Q: The starting design is a 123-residue nanobody against a HicB-like antitoxin domain-containing protein.

Target: MENKTFTAVIHREDNLFVAECPEVGTISQGASIDEALENLKEATELYLEDFPMPQTGKPFITTFDTVSHG

Starting design: EVKLVESGGGLVQPGGSLRLSCAASGGNFSTYVMGWYRQTPGKQRDLVADILTERYTNYGDSVKGRFTISRDNTKNTVYLQMNSLKPEDTAVYYCARSPYGVLGGDYSPYAYWGQGTQVTVSS

Here is the predicted structure of the unmutated complex.
């Protein structure tokens, strides 16, 4: 069974965590980072059962800061 | 077992307002994208609006600016505030829980559905 790797981008929104998978467009939330991630994984797996997609390669992932003016 | 019960439909004059409610039971309500769809006879269900959080919402083009979706996770309820109603808004409105957690997509054939509530906009 081939494993495919997807990206989860997770951020806090008030008292919840929102997790997004940019490759697929799925989104979920949970009370913790782990819960949001598990929910995202489940949603993504269900989506892919009905809408399979080829893996196009792993993205390069980084962050950057912007300059604040105060 | 997931159960969705819609209410708030009815007959209203053009330009009027209605607020639909959907009470959800079973499962983890706050986890899922919730939505409102509508259907006229002989046509497929069309997405009206869906929501994950107040910051993650989507609306169909024909209802933008007139309808507002919201949810209250403490009451396991999703709402659709419908203002400036038009005769073309006449339909059965269905509450749905998305099986995929996708906003704004056309994934309605696979959602969990309520029984529907009729909205009629007529003079």
């Amino acid at each position: 069974m081939e494993n495919k790797t997807f990206t989860a981008v997770i951020h806090r929104e008030d008292n919840l965590f929102v997790a997004e998978c940019p490759e697929v467009g799925t989104i979920s939330q949970g009370a913790s980072i782990d819960e949001a991630l598990e929910n995202l994984k489940e949603a993504t797996e269900l989506y892919l059962e009905d809408f399979p997609m080829p893996q196009t390669g792993k993205p390069f992932i980084t962050t950057f800061d912007t300059v604040s003016h105060g | 077992e997931v159960k969705l019960v819609e209410s708030g439909g009815g007959l209203v004059q053009p330009g009027g307002s209605l607020r639909l409610s959907c009470a959800a039971s079973g499962g983890n309500f706050s986890t899922y994208v919730m939505g409102w769809y509508r259907q006229t006879p002989g046509k497929q269900r069309d997405l009206v609006a869906d929501i994950l959080t107040e910051r993650y919402t989507n609306y169909g083009d024909s209802v933008k600016g007139r309808f507002t979706i919201s949810r209250d996770n403490t009451k396991n309820t999703v709402y659709l505030q419908m203002n400036s109603l038009k005769p073309e808004d006449t339909a059965v409105y269905y509450c749905a829980r998305s099986p995929y957690g996708v906003l704004g997509g056309d994934y309605s054939p696979y959602a969990y559905w309520g029984q529907g509530t009729q909205v009629t906009v007529s003079s």

How does it sit on the target?

A: It has no dependable placement. All structures and binding effects here are computed predictions, not laboratory measurements. Numbering runs sequentially along each chain, without an antibody scheme, and each round is compared with the incumbent, the best design so far.

Q: The first replacement is Y56->V, in the binder's CDR2, with no known contacts to lose. Does it make the design a weaker binder?

A: No, predicted binding is about the same, and the starting design stays. Neither version settles into place, so this says little about the tyrosine's role.

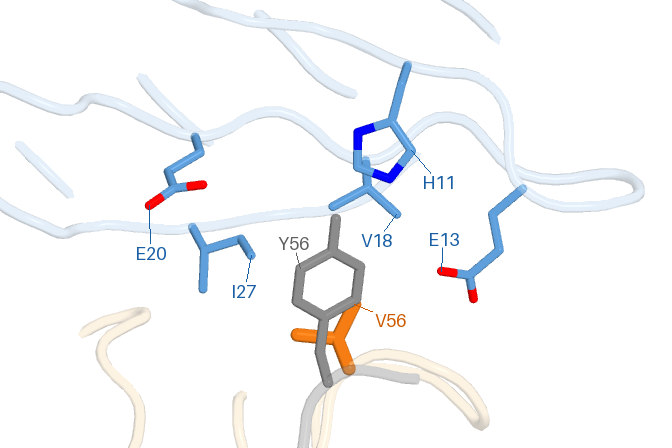
Y56->V near target V18, E20 and I27, with the old side chain gray, the new one orange and target residues blue. These views use one predicted model apiece and draw its polar contacts as dashes; the description keeps to bonds found in a majority of the models.

Q: Binder L52, also in CDR2, has no clear partners either. Does L52->K damage binding?

A: It does; predicted binding suffers, so leucine stays. The placement is still uncertain, leaving no contacts to explain the loss.

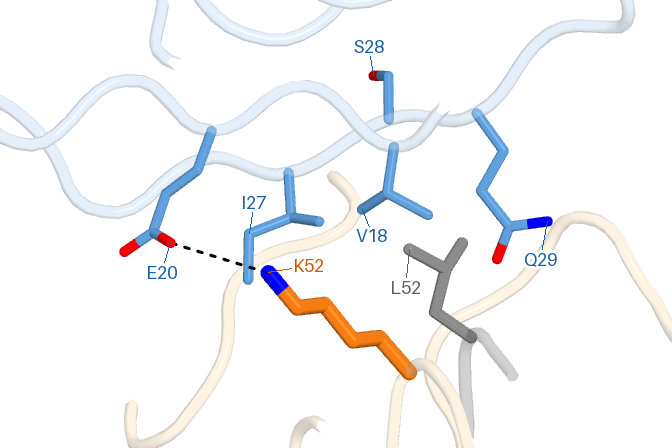
L52->K near target I27, S28 and Q29.

Q: In CDR1, binder T31 likewise lacks defined contacts. Does T31->K improve binding, or is it a liability?

A: It improves predicted binding and joins the incumbent. A definite pose emerges, with K31 forming a salt bridge to target E42, resting against N39 and making a backbone hydrogen bond to S28. Lysine's reach and positive charge probably anchor the loop to this acidic helix.

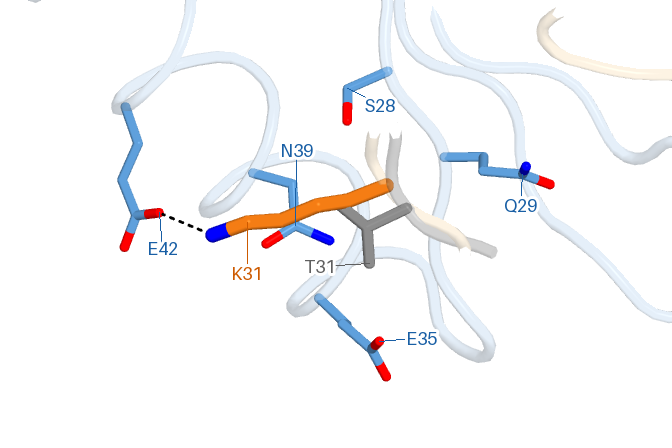
T31->K with target S28, N39 and E42.

Q: In that pose, binder T53 in CDR2 touches and hydrogen-bonds to target E13. Does T53->Y weaken binding?

A: Yes, the prediction is weaker, and threonine stays. The pose becomes unreliable, perhaps because the large ring cannot fit beside that target strand.

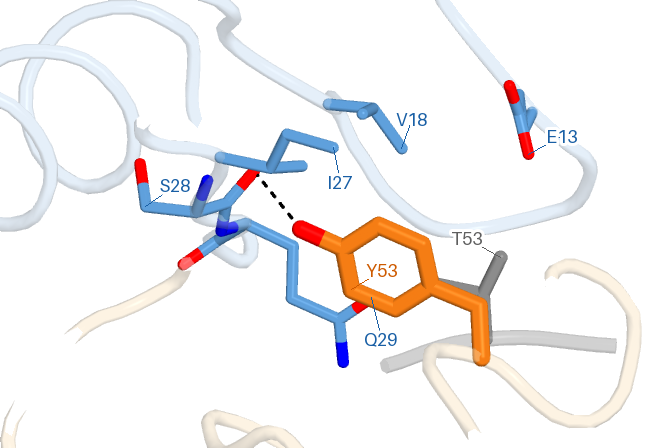
T53->Y with target E13, V18 and Q29.

Q: Binder Y107 in CDR3 lies against target Y47 and F51, hydrogen-bonding to Y47. Assess whether Y107->P damages binding.

A: It does; modelled binding suffers. Proline finds no lasting contact, and binder L52 loses its backbone hydrogen bond to target Q29. Besides removing the aromatic ring and hydroxyl, proline may bend the loop enough to disturb other parts of the interface.

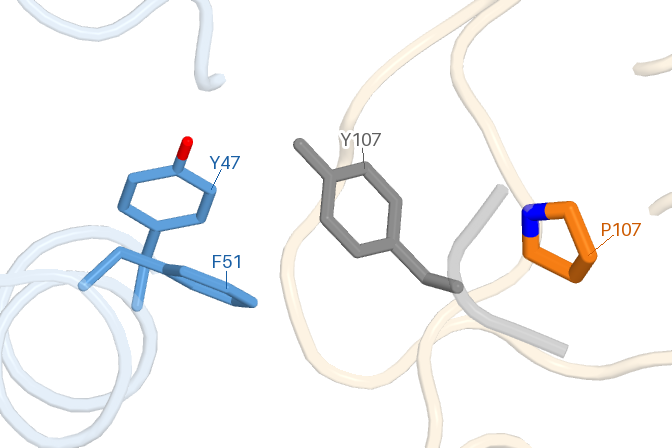
Y107->P with target Y47 and F51.

Q: Binder Y100 in CDR3 nestles among target L46, Y47, D50 and F51, with a hydrogen bond to D50. Is Y100->V an improvement or a liability?

A: It's a predicted liability, and the binder loses its clear placement. Valine is probably too short to cover this largely hydrophobic patch, and its side chain cannot hydrogen-bond.

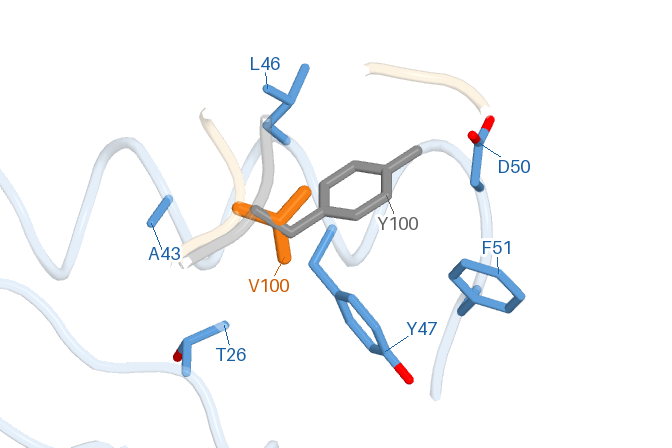
Y100->V with target L46, Y47, D50 and F51.

Q: Binder L52 now lies along target I27, S28 and Q29, with a backbone hydrogen bond to Q29. Does L52->T make a weaker binder?

A: Yes, far weaker in the prediction, with no trustworthy pose left. The smaller, more polar threonine likely cannot cover this strand as leucine does.

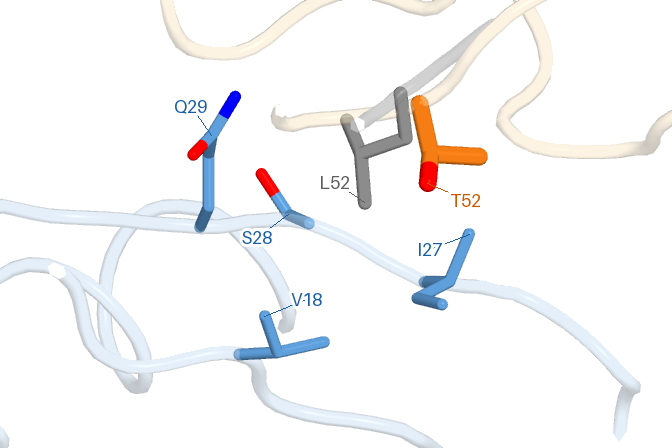
L52->T, with the variant laid onto the earlier design's pose, beside target I27, S28 and Q29.

Q: Against those same target residues, does L52->I damage binding?

A: It does; computed binding suffers, and leucine stays. Isoleucine keeps the contact with target I27 and the backbone bond to Q29, but no longer fits closely against S28 and Q29. Binder P99 gains contact with target L46, while hydrogen bonds from binder K31 to target S28 and binder Y56 to target H11 disappear. Shape seems to matter here, since isoleucine is just as large and hydrophobic but branches nearer the backbone.

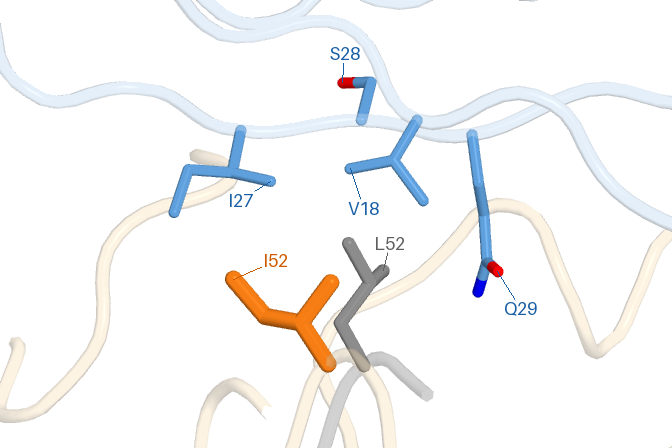
L52->I with target I27, S28 and Q29.

Q: Binder K31 engages target S28, N39 and E42. Does K31->L help, or is it a liability?

A: It's a large predicted liability, and the pose is no longer defined. Leucine cannot form the salt bridge, which supports the idea that this charge pair positions the binder.

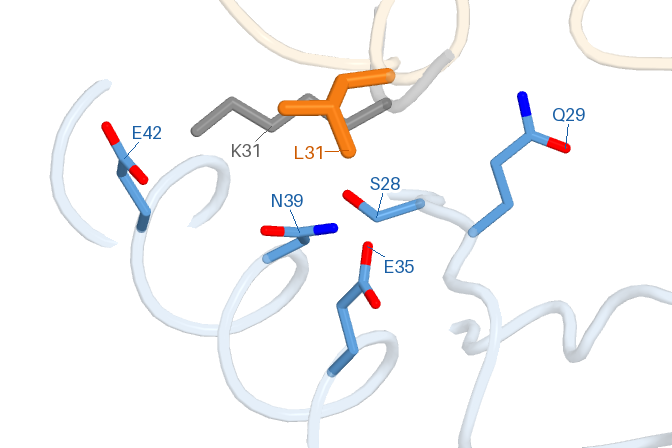
K31->L with target S28, N39 and E42.

Q: Next door, binder S30 makes a backbone hydrogen bond to target Q29. Does S30->L weaken binding?

A: No, predicted binding is stronger, and the incumbent now carries L30 and K31. Leucine keeps the backbone bond and settles against target L16, Q29 and G30, probably burying surface that serine is too small to cover.

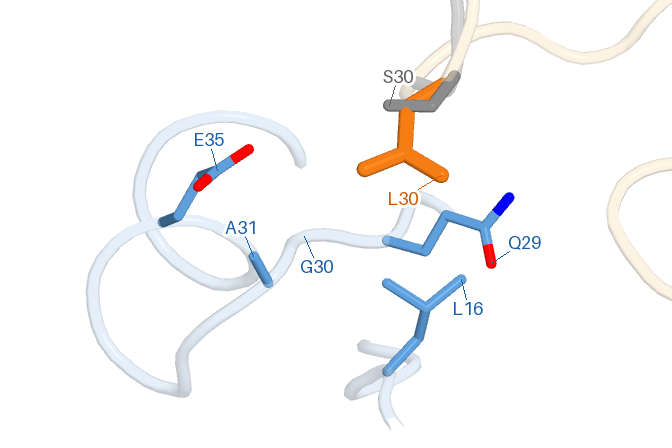
S30->L with target L16, Q29 and G30.

Q: Binder Y110 in CDR3 only grazes target D50. Assess whether Y110->N damages binding.

A: It doesn't; predicted binding is about level, and the incumbent keeps tyrosine. Asparagine touches target L46 and hydrogen-bonds to D50. That bond may merely repay the cost of taking both polar groups away from water.

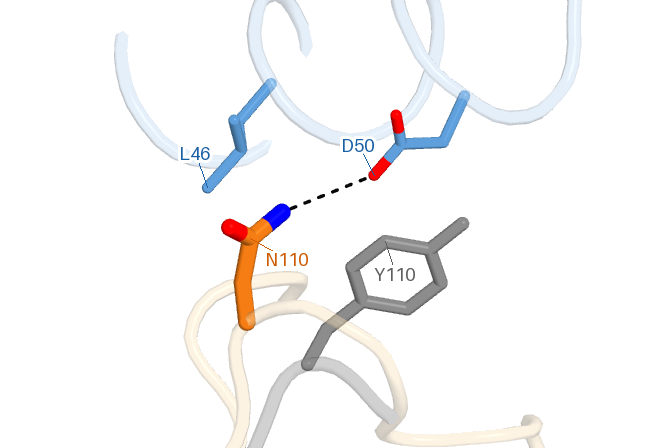
Y110->N with target L46 and D50.

Q: Binder Y100 still covers target L46, Y47, D50 and F51. Is Y100->G a gain or a liability?

A: It's a liability in the prediction. Glycine only brushes target T26, A43 and Y47, and a new hydrogen bond from binder Y110 to target E49 does not compensate. As with valine, losing the broad ring and its bond to D50 is the likely cost.

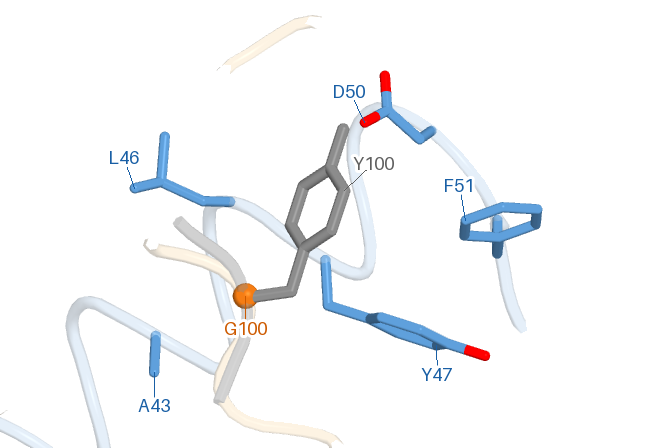
Y100->G with target L46, Y47, D50 and F51.

Q: Binder T53 still touches and hydrogen-bonds to target E13. Does T53->S make the binder weaker?

A: No, it is predicted to be stronger, so S53 joins L30 and K31 in the incumbent. Serine keeps the hydrogen bond without pressing against E13. Together with the tyrosine result, this suggests a tight spot that suits a hydroxyl with little bulk around it.

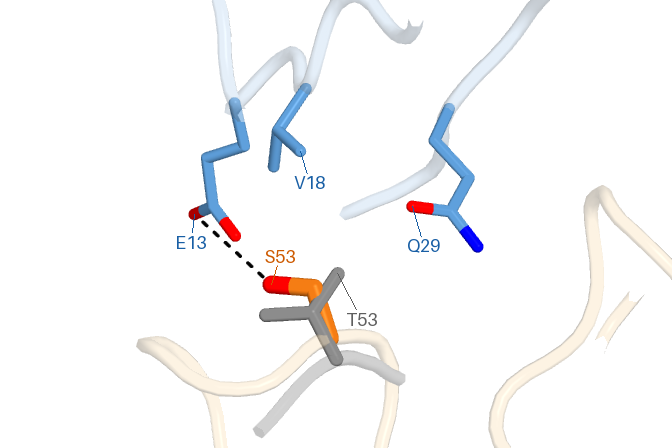
T53->S with target E13, V18 and Q29.

Q: Binder R55 in CDR2 also leans on target E13. Does R55->G damage binding?

A: It does; predicted binding suffers badly, and the placement becomes uncertain. Glycine removes a positive side chain beside an acidic one and may also loosen the loop, though these causes cannot be separated.

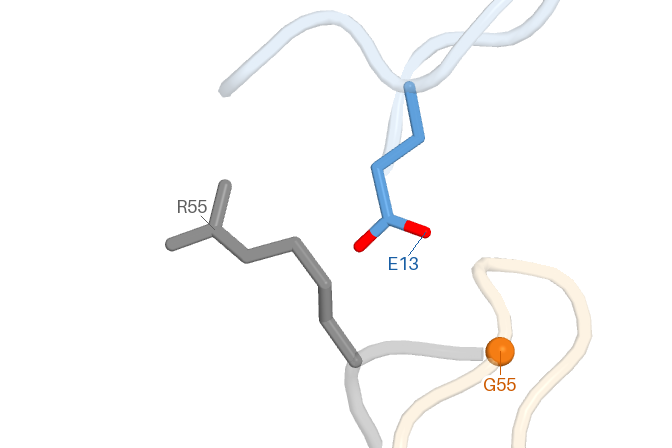
R55->G, with the variant laid onto the earlier design's pose, beside target E13.

Q: Binder V102 in CDR3 rests against target T26 and Y47. Does V102->I improve binding, or is it a liability?

A: Neither; the computed effect is roughly neutral, and valine stays. Isoleucine also reaches target G25, and binder Y107 regains contact with target Y47 and F51, but binder P99 leaves target L46. The gains and loss may cancel.

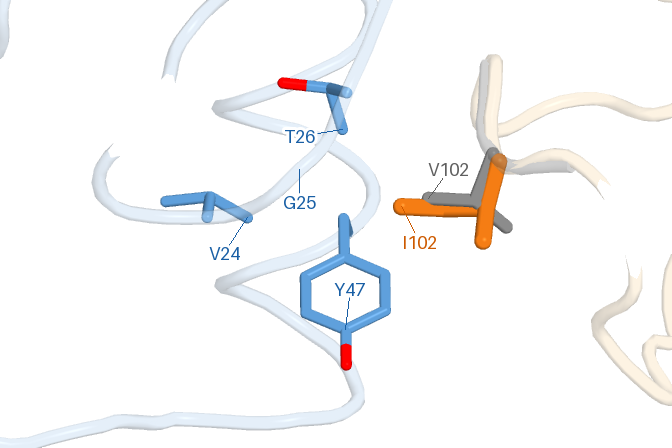
V102->I with target G25, T26 and Y47.

Q: Binder K31 still engages target S28, N39 and E42. With L30 and S53 now present, does K31->L weaken binding?

A: Yes, the prediction is again far weaker. This time a pose survives, and leucine keeps the S28 backbone bond and N39 contact but lacks the salt bridge. Binder L30 and P99 lose target G30 and L46 respectively, while binder Y107 gains target Y47 and F51. The missing charge is the likeliest cause in both rounds.

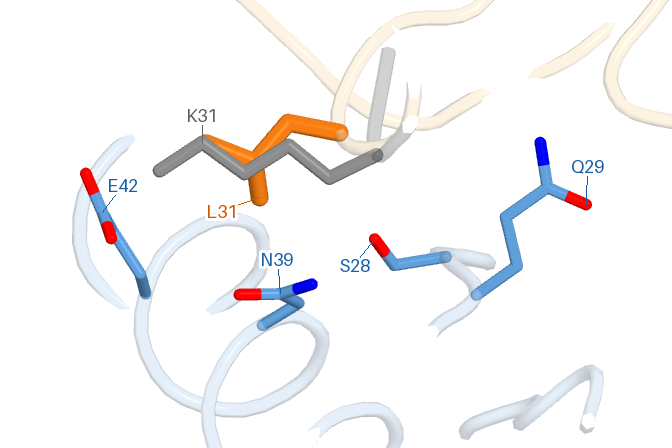
K31->L with target S28, Q29, N39 and E42.

Q: Binder L103 in CDR3 sits against target I27. Assess whether L103->E damages binding.

A: It does; modelled binding suffers greatly. Glutamate holds no steady contact, and binder V33, R55 and Y100 lose their close fit with target I27, E13 and D50 respectively. New contacts from binder P109 and Y110 to target D50 and E49 do not rescue it. A negative charge probably suits neither hydrophobic I27 nor this acidic target.

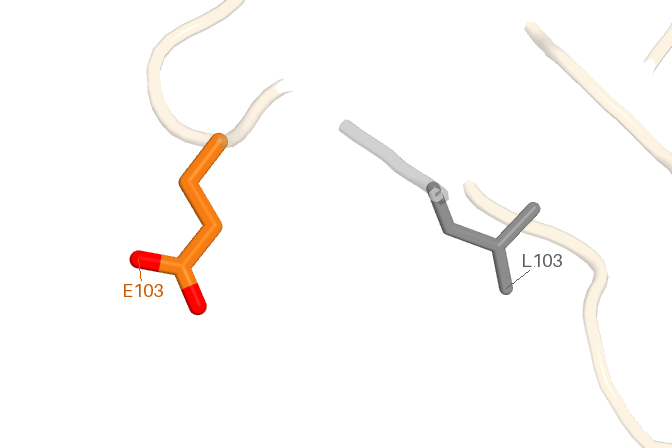
L103->E, with the old binder laid onto the new pose and no target residue close enough to draw.

Q: Binder L30 covers target L16, Q29 and G30. Is L30->R an improvement or a liability?

A: It's a predicted liability. Arginine keeps the L16 contact and Q29 backbone bond and adds a salt bridge to target E35. However, it gives up the snug fit against Q29 and G30, and binder P99 loses target L46. That fit appears to be worth more here than a charge pair.

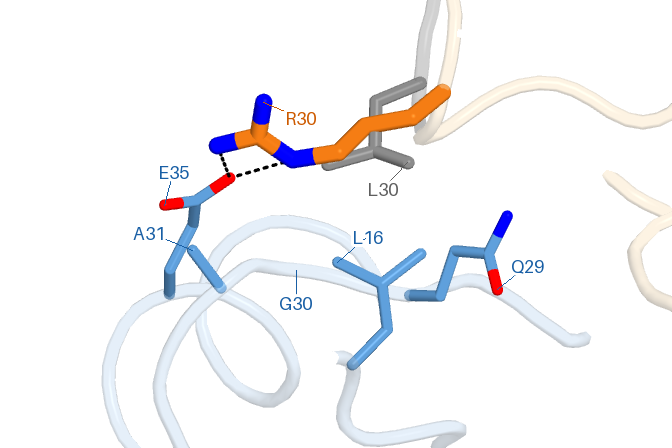
L30->R with target L16, Q29, G30 and E35.

Q: Back at binder L103, against target I27, does L103->K make a weaker binder?

A: Yes, predicted binding is weaker, so leucine stays. Lysine finds no stable partner, and binder V33, Y56 and Y100 lose their close fit with target I27, V18 and D50 respectively. Binder R55 gains contact with target H11 and a salt bridge to E13, but binder E54 also comes near E13, pairing like charges. With both charges faring poorly, position 103 seems to need a hydrophobic side chain.

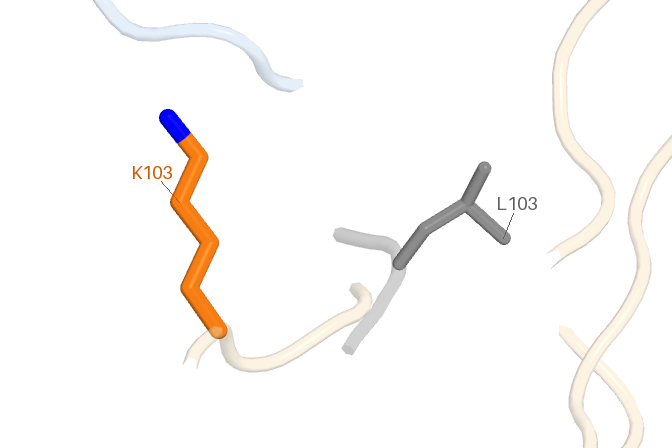
L103->K, with the old binder laid onto the new pose and no target residue near enough to show.

Q: Which design comes out best overall?

A: The one carrying S30->L, T31->K and T53->S. Its predicted binding is far better than the starting design's, although confidence in its interface is only moderate.

Final design: EVKLVESGGGLVQPGGSLRLSCAASGGNFLKYVMGWYRQTPGKQRDLVADILSERYTNYGDSVKGRFTISRDNTKNTVYLQMNSLKPEDTAVYYCARSPYGVLGGDYSPYAYWGQGTQVTVSS

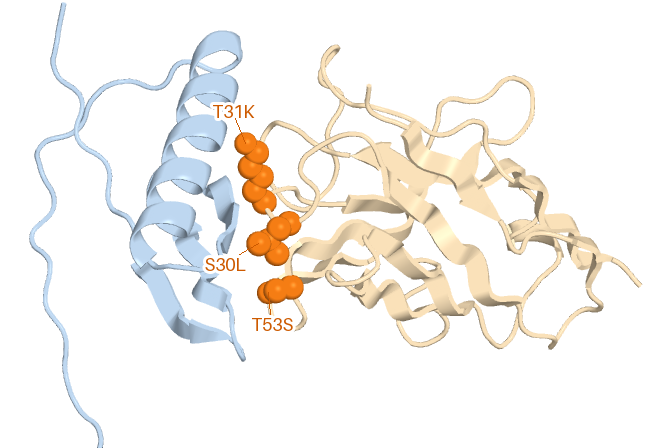
The whole final complex, with the target pale blue, the binder pale orange and the side chains from S30->L, T31->K and T53->S as orange spheres.

Q: What does this target want from a binder?

A: The predictions favor a binder that grips the target strand from T26 to G30 and the helix beside it. Binder L30, K31, L52 and G101 make backbone hydrogen bonds along that strand, while binder V33, L52, Y56 and L103 gather around target I27. Leucine is favored at binder positions 30, 52 and 103, and at 52 even isoleucine falls short.

On the helix, they favor lysine at binder position 31 to pair with target E42, and tyrosine at 100 to cover the patch around target Y47 and D50. Binder position 102 accepts valine or isoleucine, and 110 accepts tyrosine or asparagine. Beside target E13, they favor a small hydroxyl at binder position 53 and keeping arginine at 55.

They disfavor charges in place of the binder's interface leucines, bulk at 53, a small residue at 100, glycine at 55 and proline at 107. A salt bridge is favored where it helps position the binder, as at 31, but not at the expense of a close fit, as at 30.